Target: 2'-5'-oligoadenylate synthetase 1 domain-containing protein: MIHWFKTSFANSTEENKFPRLPSSYTVELLTIHLWELAGKPLLFSLVQGMRAVLKLLVRYAEIEVVWHRHYHPKFPIFVKVKQKHTRPFILDPANPTVNVCDTCNAWDEVALVARHSLLKPLFSGVRAEPPWLFTDDW

Starting binder, a 67-residue minibinder: MKDFKDMTDEELEELARKIARAALSDDSDSGAEAVKILDKYSPSSDNPGEVSLKLMHPLLKVLFKAS

Co-folded model of the target and the binder:
């Protein structure tokens, strides 16, 4: 009551309905994307994968993921979706009209958290190793 | 090493708790121990979505909340 009532300044339940974090589906697709960029390694290194996800989230404005085996890049739908959607941009492999990243409106906060997390001791001694060397440029 | 898909839900929760404790810690020894734990548990390539669902997304939520 008081907490919802203190949000009466916000008087709208909508502020608590806006996602602050990427959906689990968005993180799932991003993880699969990074696994594919790494060459689909037979063993998915958890520490390298976590590090890669966080580094990419720092650079969320550069995220542009499409699933070429499910979409042809010159279809008009693909062109329209790419033109209309802001970054980050991850197309739903099941529905090319949907950018799954639209569920998160707090990408600057996500990037800040990702940057701070990479500075924690968990990652401070972690270096990219094959096949994750491409993340060194990030 | 134990494949991620062979872990029980309880084993996955315990792994996530250990990693979350290390992720929130400013102690370098805790970080190094977490890296050793992560290196021990490398899931097969056919489950990257499950890795994200069971581990990475919950850990991201913990890291976001702690900031």
């Amino acid at each position: 009551m008081i907490h919802w009532f203190k949000t009466s300044f916000a008087n709208s339940t909508e502020e608590n309905k806006f996602p602050r974090l990427p959906s689990s589906y968005t993180v799932e697709l991003l993880t699969i994307h990074l696994w594919e960029l790494a060459g689909k390694p037979l063993l998915f290194s958890l520490v390298q994968g976590m590090r890669a996800v966080l580094k990419l989230l720092v650079r969320y404005a550069e995220i542009e993921v499409v699933w070429h085996r499910h979409y042809h890049p010159k279809f008009p739908i693909f062109v329209k979706v790419k033109q209309k959607h802001t970054r980050p941009f991850i197309l739903d492999p099941a529905n090319p009209t949907v950018n799954v990243c639209d569920t998160c409106n707090a990408w600057d906060e996500v990037a800040l958290v990702a940057r701070h997390s990479l500075l924690k001791p968990l990652f401070s001694g972690v270096r990219a190793e094959p096949p994750w060397l491409f993340t060194d440029d990030w | 090493m134990k494949d991620f898909k062979d872990m029980t839900d309880e084993e996955l929760e315990e792994l996530a708790r250990k990693i979350a404790r290390a992720a929130l810690s400013d102690d370098s020894d805790s970080g190094a121990e977490a890296v050793k734990i992560l290196d021990k548990y490398s899931p097969s390539s056919d489950n990257p979505g499950e890795v994200s669902l069971k581990l990475m997304h919950p850990l991201l939520k913990v890291l976001f909340k702690a900031s």

Every structure and every outcome below comes from computation; nothing here has been measured.

## Mutant 1

The starting design is the first reference. Three mutations are made to it together: S25H in a loop, L38D in helix 2 and S67K in the loop at the C-terminal end. What happens to binding?

Result: The mutant is expected to hurt binding badly, so the reference stays. In the reference, L38 sits against L46 and V47 of the target, while S25 only grazes K120 and P121, and S67 only grazes V113. With the mutations, none of the three has a reliable predicted placement. A likely factor is D38, which puts a negative charge where a greasy side chain met greasy residues, but the three changes are not separated.

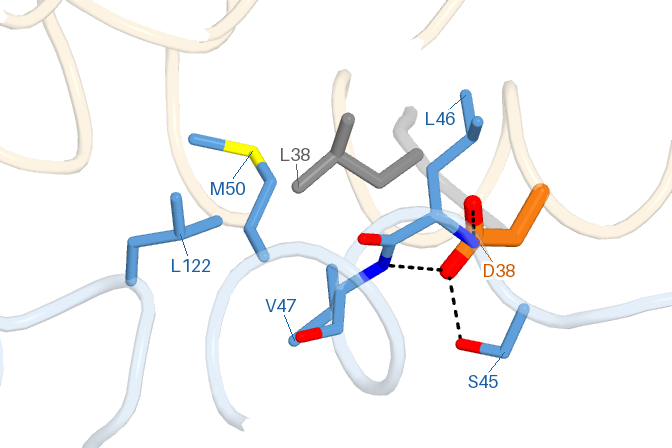
L38D, with the old side chain in gray, the new one in orange and target residues including L46, V47 and L122 in blue. Each close-up shows one of several predicted models, with close polar atoms joined by dashes; only those that persist from model to model count as bonds in the text.

## Mutant 2

D27G in a loop, L38K in helix 2 and S52K in helix 3 are combined on the same reference. Does this set help or hurt?

Result: It is expected to reduce affinity, and the reference is kept. Before the change, S52 touches V27, E28 and T31 of the target, and its side chain hydrogen-bonds to T31 and to the backbone of E28. L38 covers L46 and V47; D27 merely brushes P121. The model gives no trustworthy position for the replacements. Lysine is long and charged, so it probably replaces neither the small S52 nor the greasy L38 well, though the blame can't be divided.

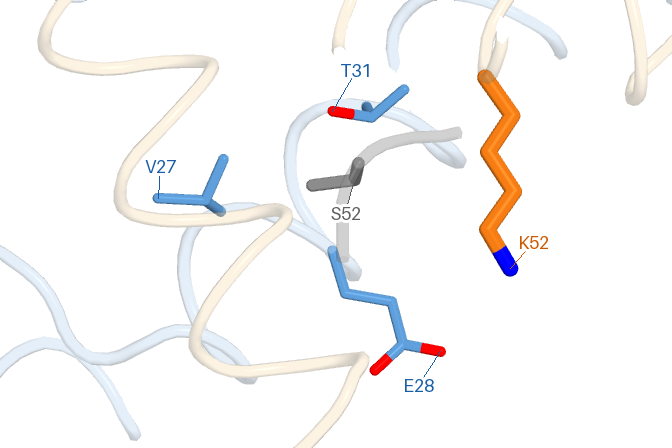
S52K laid onto the earlier design's pose, near target residues V27, E28 and T31.

## Mutant 3

G49A is a single mutation in helix 3, adding one methyl group. Is that enough to matter?

Result: Affinity is expected to stay about the same, and the reference is retained. G49 makes only light contact with E28 and I32 of the target. A49 gains a backbone-to-backbone hydrogen bond with L42, while binder residue S45 loses its contact with W35. One gain and one loss may roughly cancel.

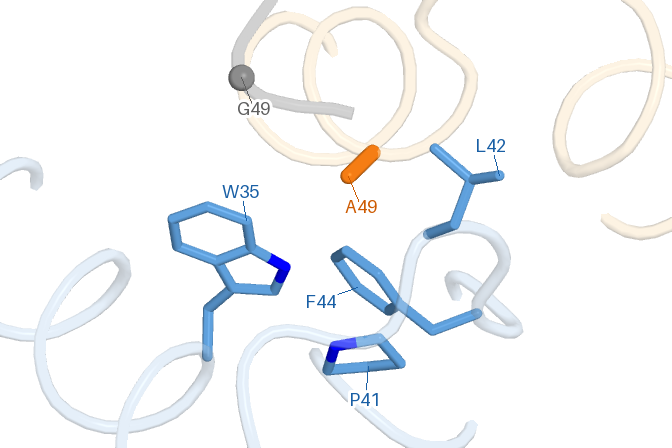
G49A, with the old binder laid onto the new pose, near target residues W35, P41, L42 and F44.

## Mutant 4

D3R and K5Q fall in the N-terminal loop, and K61T lies in helix 3. What does the trio do?

Result: The mutant is predicted to stabilize the complex strongly, and it becomes the new reference. The contacts do not explain the size of this gain. Neither R3 nor Q5 holds a steady contact with the target, just like the residues they replace, and T61 still rests against L21 as K61 did. Elsewhere, binder residue P48 picks up a contact with F44. No single mutation can be credited.

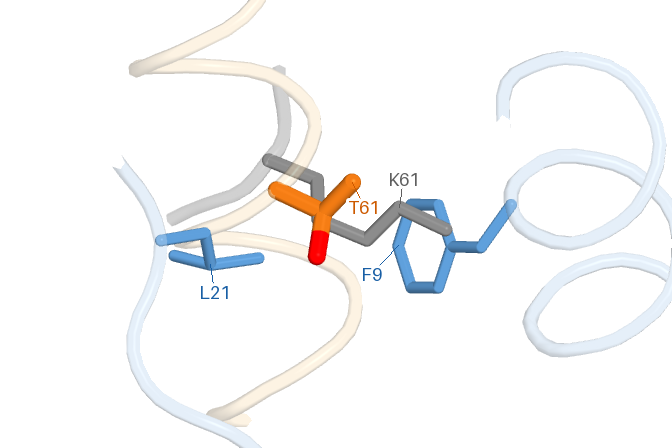
K61T, near target residues F9 and L21.

## Mutant 5

Now S42E in a loop, S52T in helix 3 and K65R near the end of helix 3 are added to the new reference. How does it fare?

Result: It is expected to hurt binding severely, so the reference is unchanged. S42 contacts S45 of the target, and its side chain hydrogen-bonds to the backbone of L46; E42 keeps no lasting contact. T52 still meets T31 but loses E28 and both hydrogen bonds. Position 65 has only a glancing contact either way, first with S8, then with L21. The larger, charged E42 probably suits this spot less well than serine, but S52T may contribute too.

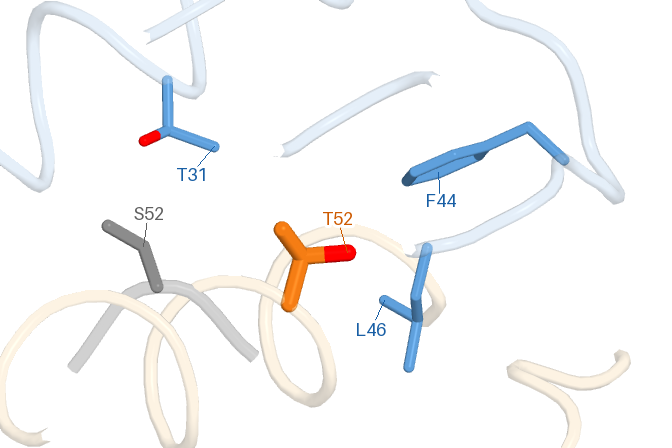
S52T, with the old binder laid onto the new pose, near target residues T31, F44 and L46.

## Mutant 6

L12M in helix 1, V35A in helix 2 and P48T in helix 3 each swap one uncharged side chain for another. Is the complex better or worse for it?

Result: The mutant is predicted to destabilize the complex, and the reference carries on. P48 lies against I32, W35 and F44 of the target, whereas T48 only skims L42. A35 is smaller than V35 and keeps just a light touch on L122 and V47. Position 12 has no steady contact before or after. The whole pose shifts, and S52 loses its hydrogen bonds to E28 and T31. Less greasy surface at 35 and 48 may be part of the cause.

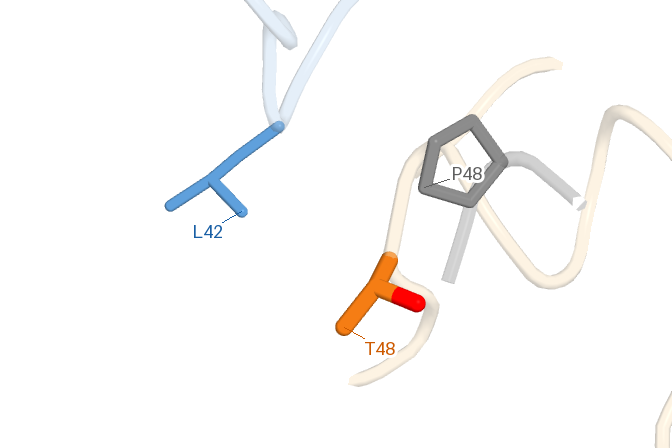
P48T, with the old binder laid onto the new pose, near target residue L42.

## Mutant 7

S28E in helix 2 is joined by G49V and L53S in helix 3. Does the reference survive this challenge?

Result: The mutant is expected to enhance affinity, and it takes over as the reference. E28 of the binder now rests on P121, which S28 only brushed. V49 settles against I32, where G49 had little to offer. L53 had only a faint contact with the target's E28, and S53 makes no steady one. The added greasy contact at V49 plausibly helps, but the three mutations arrive together.

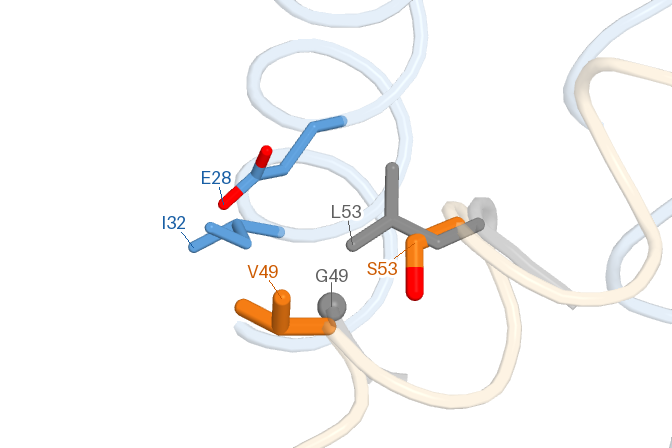
G49V and L53S, near target residues E28 and I32.

## Mutant 8

Y41F in helix 2, P43I in the next loop and F64L in helix 3 all leave uncharged, largely greasy side chains. Do they serve as well as the originals?

Result: They are expected to reduce affinity, so the reference stands. I43 still touches F44 and L46 but loses the backbone-to-backbone hydrogen bond that P43 shares with F44. L64 keeps L21, V110 and V113, loses L57, and gains a hydrogen bond from its own backbone to R20. Position 41 just grazes L46 in both versions. Leucine lacks the aromatic ring of F64, which may cost some contact, though P43I could matter as much.

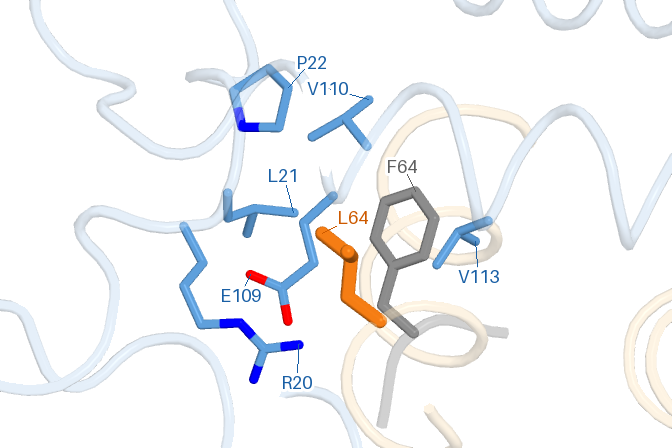
F64L, with the old binder laid onto the new pose, near target residues including L21, V110 and V113.

## Mutant 9

P48F, alone in helix 3, puts a large aromatic side chain in place of proline. What does the extra size bring?

Result: The mutation is expected to hurt binding greatly, and the reference remains. This happens even though F48 reaches more of the target, touching T31 and I32 as well as W35 and F44. Meanwhile, S42 loses its contact with S45 and its hydrogen bond to L46, and L60 loses V53. The bulk of phenylalanine may disturb its surroundings, so more contact at one position need not mean a better complex.

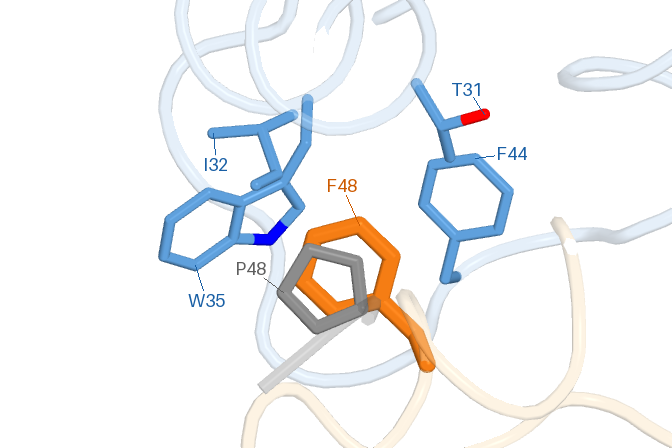
P48F, near target residues T31, I32, W35 and F44.

## Mutant 10

S42A and D46V lie in the loop between helices 2 and 3, and F64V lies in helix 3. How do these smaller or greasier side chains perform?

Result: The mutant is predicted to destabilize the complex, leaving the reference in place. A42 cannot make the side-chain hydrogen bond that S42 makes to the backbone of L46. V64 is smaller than F64 and holds only L21, giving up L57, V110 and V113. Position 46 makes only slight contact in both versions. Lost greasy contact at 64 is a reasonable suspect, but not an isolated one.

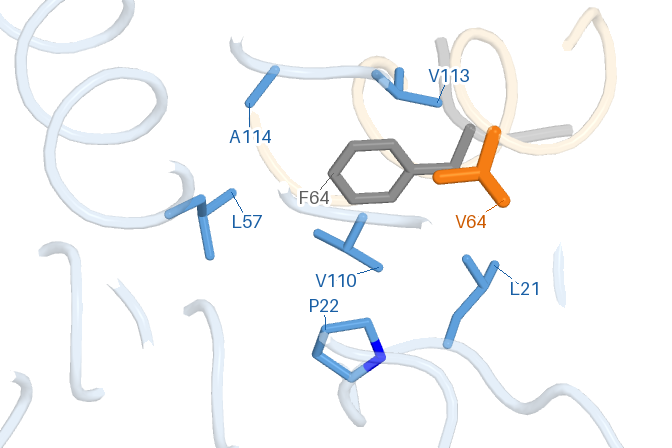
F64V, near target residues including L21, L57, V110 and V113.

## Mutant 11

H57S is a single mutation in helix 3, trading a ring for a small polar side chain. Gain or loss?

Result: It is expected to help, and the mutant becomes the reference. H57 touches S24 and V27 and hydrogen-bonds to the backbone of P22. S57 keeps both neighbors and hydrogen-bonds to S24 instead. Nearby, the binder's K54 forms a salt bridge with the target's E28, a pairing of opposite charges that may account for part of the gain.

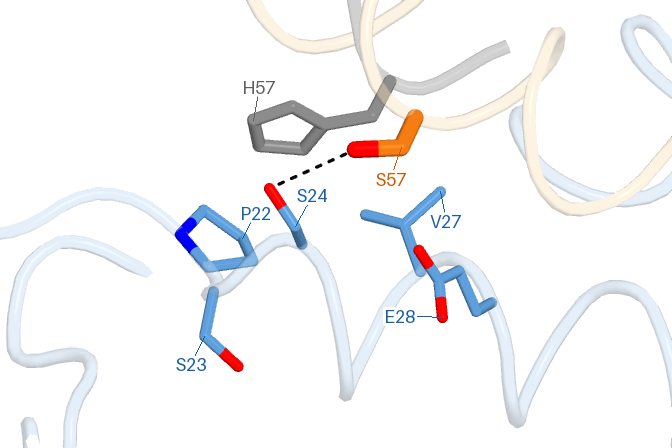
H57S, near target residues P22, S23, S24, V27 and E28.

## Mutant 12

S42E in the loop is combined with S53L and F64L in helix 3. What becomes of the complex?

Result: Affinity is expected to fall sharply, and the reference holds. E42 again has no steady contact. L53 trades E28 for I32 while keeping T31, and L64 retains L57 and V113 but not L21 or V110. Several contacts are disrupted at once, so this mutant cannot say which mutation weighs most.

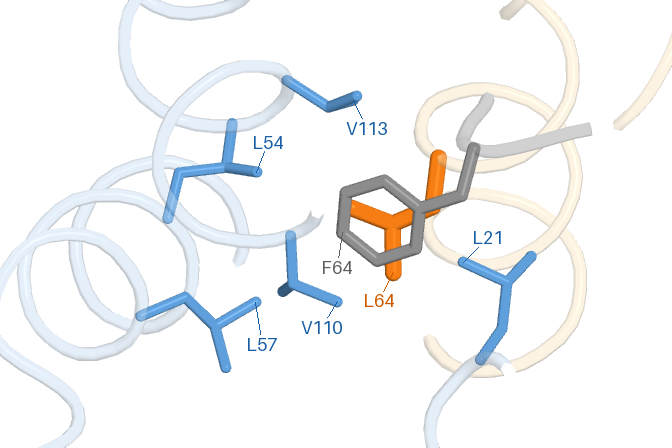
F64L, near target residues L21, L54, L57, V110 and V113.

## Mutant 13

P43S in the loop, with S52T and L55F in helix 3, changes three neighboring parts of the interface. Does the trio improve it?

Result: It is expected to hurt, so the reference is kept. S43 loses the backbone hydrogen bond with F44 and is left with faint contact to L42 and L43. T52 adds T31 to its existing contact with F44, and F55 stays against L46 as L55 did. The loss at 43 is the clearest change, though not a proven cause.

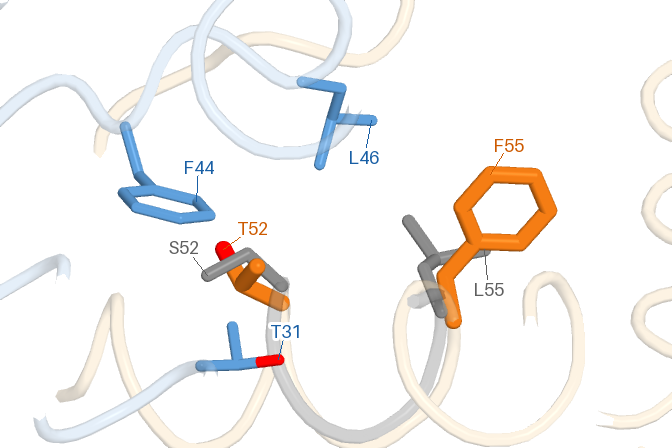
S52T and L55F, near target residues T31, F44 and L46.

## Mutant 14

S42E returns, now with M56L and F64L in helix 3. Do these two leucines make a difference?

Result: The mutant is predicted to destabilize the complex strongly, and the reference is not replaced. M56 reaches V27, T31, F44, G49, M50 and V53; L56 keeps only T31, F44 and M50. L64 loses L57 but gains P22, and E42 merely grazes the target. Methionine's longer side chain may suit position 56 better, but S42E clouds the comparison.

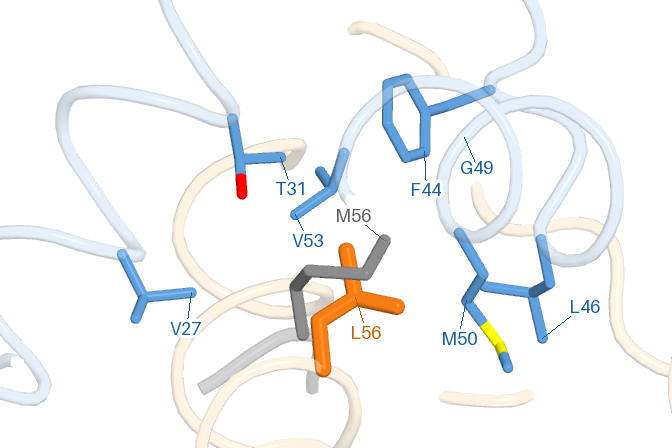
M56L, near target residues including V27, F44, M50 and V53.

## Mutant 15

S53L is made alone in helix 3. What does a greasy side chain do here?

Result: It is expected to reduce affinity greatly, and the reference stays. S53 sits on E28 and T31 of the target, while L53 finds no steady contact. The binder's A23 also loses its backbone hydrogen bond to S117. Small, polar serine probably suits these polar neighbors better than leucine, and here no other mutation shares the blame.

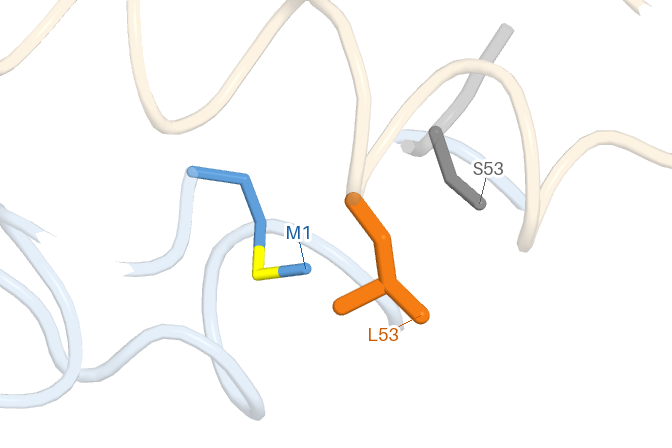
S53L, with the old binder laid onto the new pose, near target residue M1.

## Mutant 16

D27S in a loop joins S53L and F64L in helix 3. Do the companions change the picture?

Result: The mutant is expected to hurt binding badly, so the reference persists. S27 brushes P121 just as D27 does. L53 has only light contact with T31 and I32, and L64 keeps V113 alone. Since S53L by itself is predicted to be very harmful, the effect of the other two remains unclear.

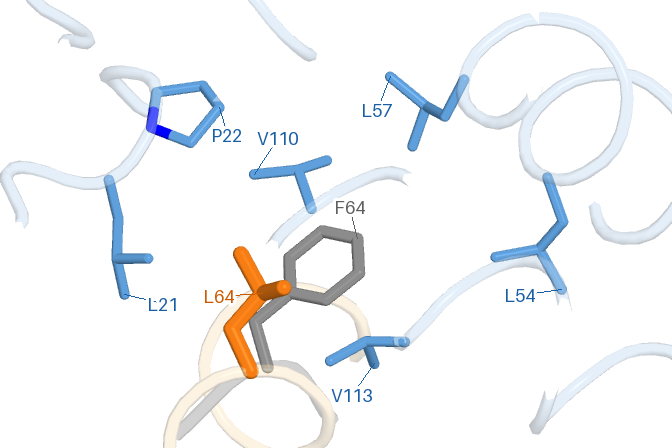
F64L, near target residues including L21, L57, V110 and V113.

## Mutant 17

E28K, G31P and L38D all fall in helix 2. Can the helix take them?

Result: They are predicted to destabilize the complex severely, and the reference is unchanged. E28 of the binder rests on P121, G31 lightly meets L122, and L38 covers L46 and V47. None of the replacements can be placed with confidence. Proline tends to disrupt helices and D38 brings charge to a greasy patch, so either could be responsible.

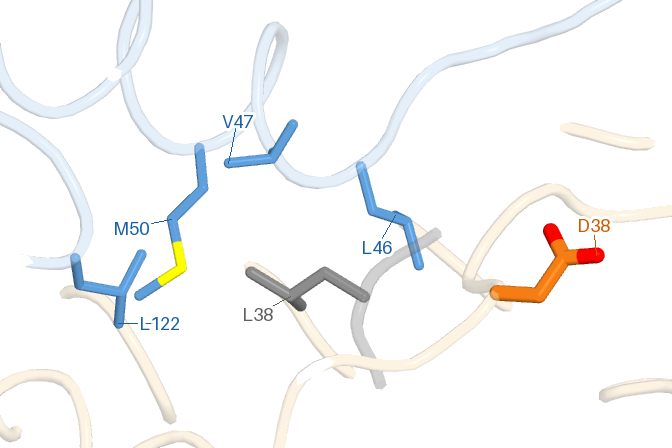
L38D laid onto the earlier design's pose, near target residues L46, V47, M50 and L122.

## Mutant 18

V49Y, S52D and L59Q are spread along helix 3. Does the interface accept them?

Result: The mutant is expected to hurt binding severely, and the reference remains. V49 lies against T31, I32 and W35, S52 against F44, and L59 against M50. The model finds no dependable placement for the new side chains. Added size at 49 and added polarity at 52 and 59 may all work against these contacts.

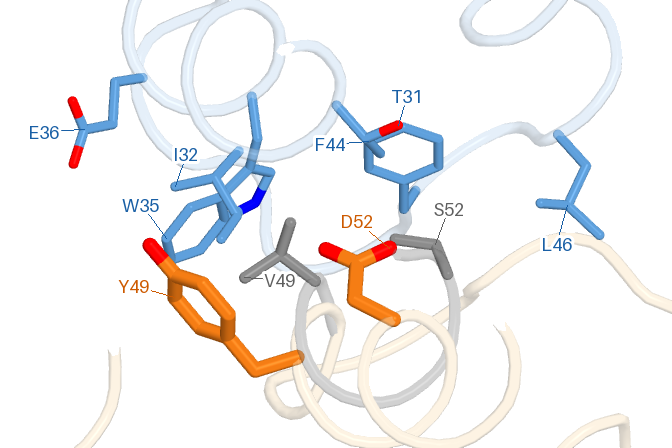
V49Y and S52D laid onto the earlier design's pose, near target residues including I32, W35 and F44.

## The final design

The best design is the H57S mutant, which also carries D3R, K5Q, S28E, G49V, L53S and K61T. It is predicted to be far better than the starting design.

Final binder: MKRFQDMTDEELEELARKIARAALSDDEDSGAEAVKILDKYSPSSDNPVEVSSKLMSPLLTVLFKAS

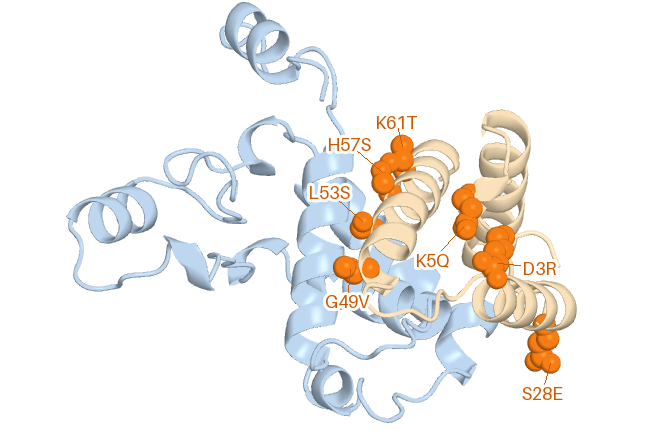
The whole final complex, with the target in pale blue, the binder in pale orange and the side chains that differ from the start as orange spheres.

## What this target wants from a binder

The predictions favor a mostly greasy helix 3, set against the target's own greasy surface. V49 meets I32 and W35, M56 spans F44 to V53, and F64 covers L21, L57, V110 and V113. Leucine or valine at 64 appears only in losing mutants, always with other mutations, so keeping phenylalanine is sensible but not proven. At 49, alanine changes little, valine belongs to a winning set and tyrosine to a losing one, which suggests moderate size.

Position 38 calls for a greasy side chain against L46 and V47; charged replacements appear only in losing sets. Proline is favored at 48: phenylalanine alone is predicted to be very harmful, and threonine falls in a losing set.

Small polar side chains suit certain places. The evidence is clearest for S53, beside E28 and T31, and S57, beside S24, because single mutations test both. S42, bonded to the backbone of L46, and S52 look worth keeping, though their replacements were never tested alone. P43 also seems worth preserving for its backbone hydrogen bond with F44.

Charge seems most useful where it finds a partner, as K54 does with the target's E28 and D26 with K120, though neither binder residue was mutated. What to avoid, on these predictions, is charge on the greasy patches, leucine at 53, and extra bulk at 48.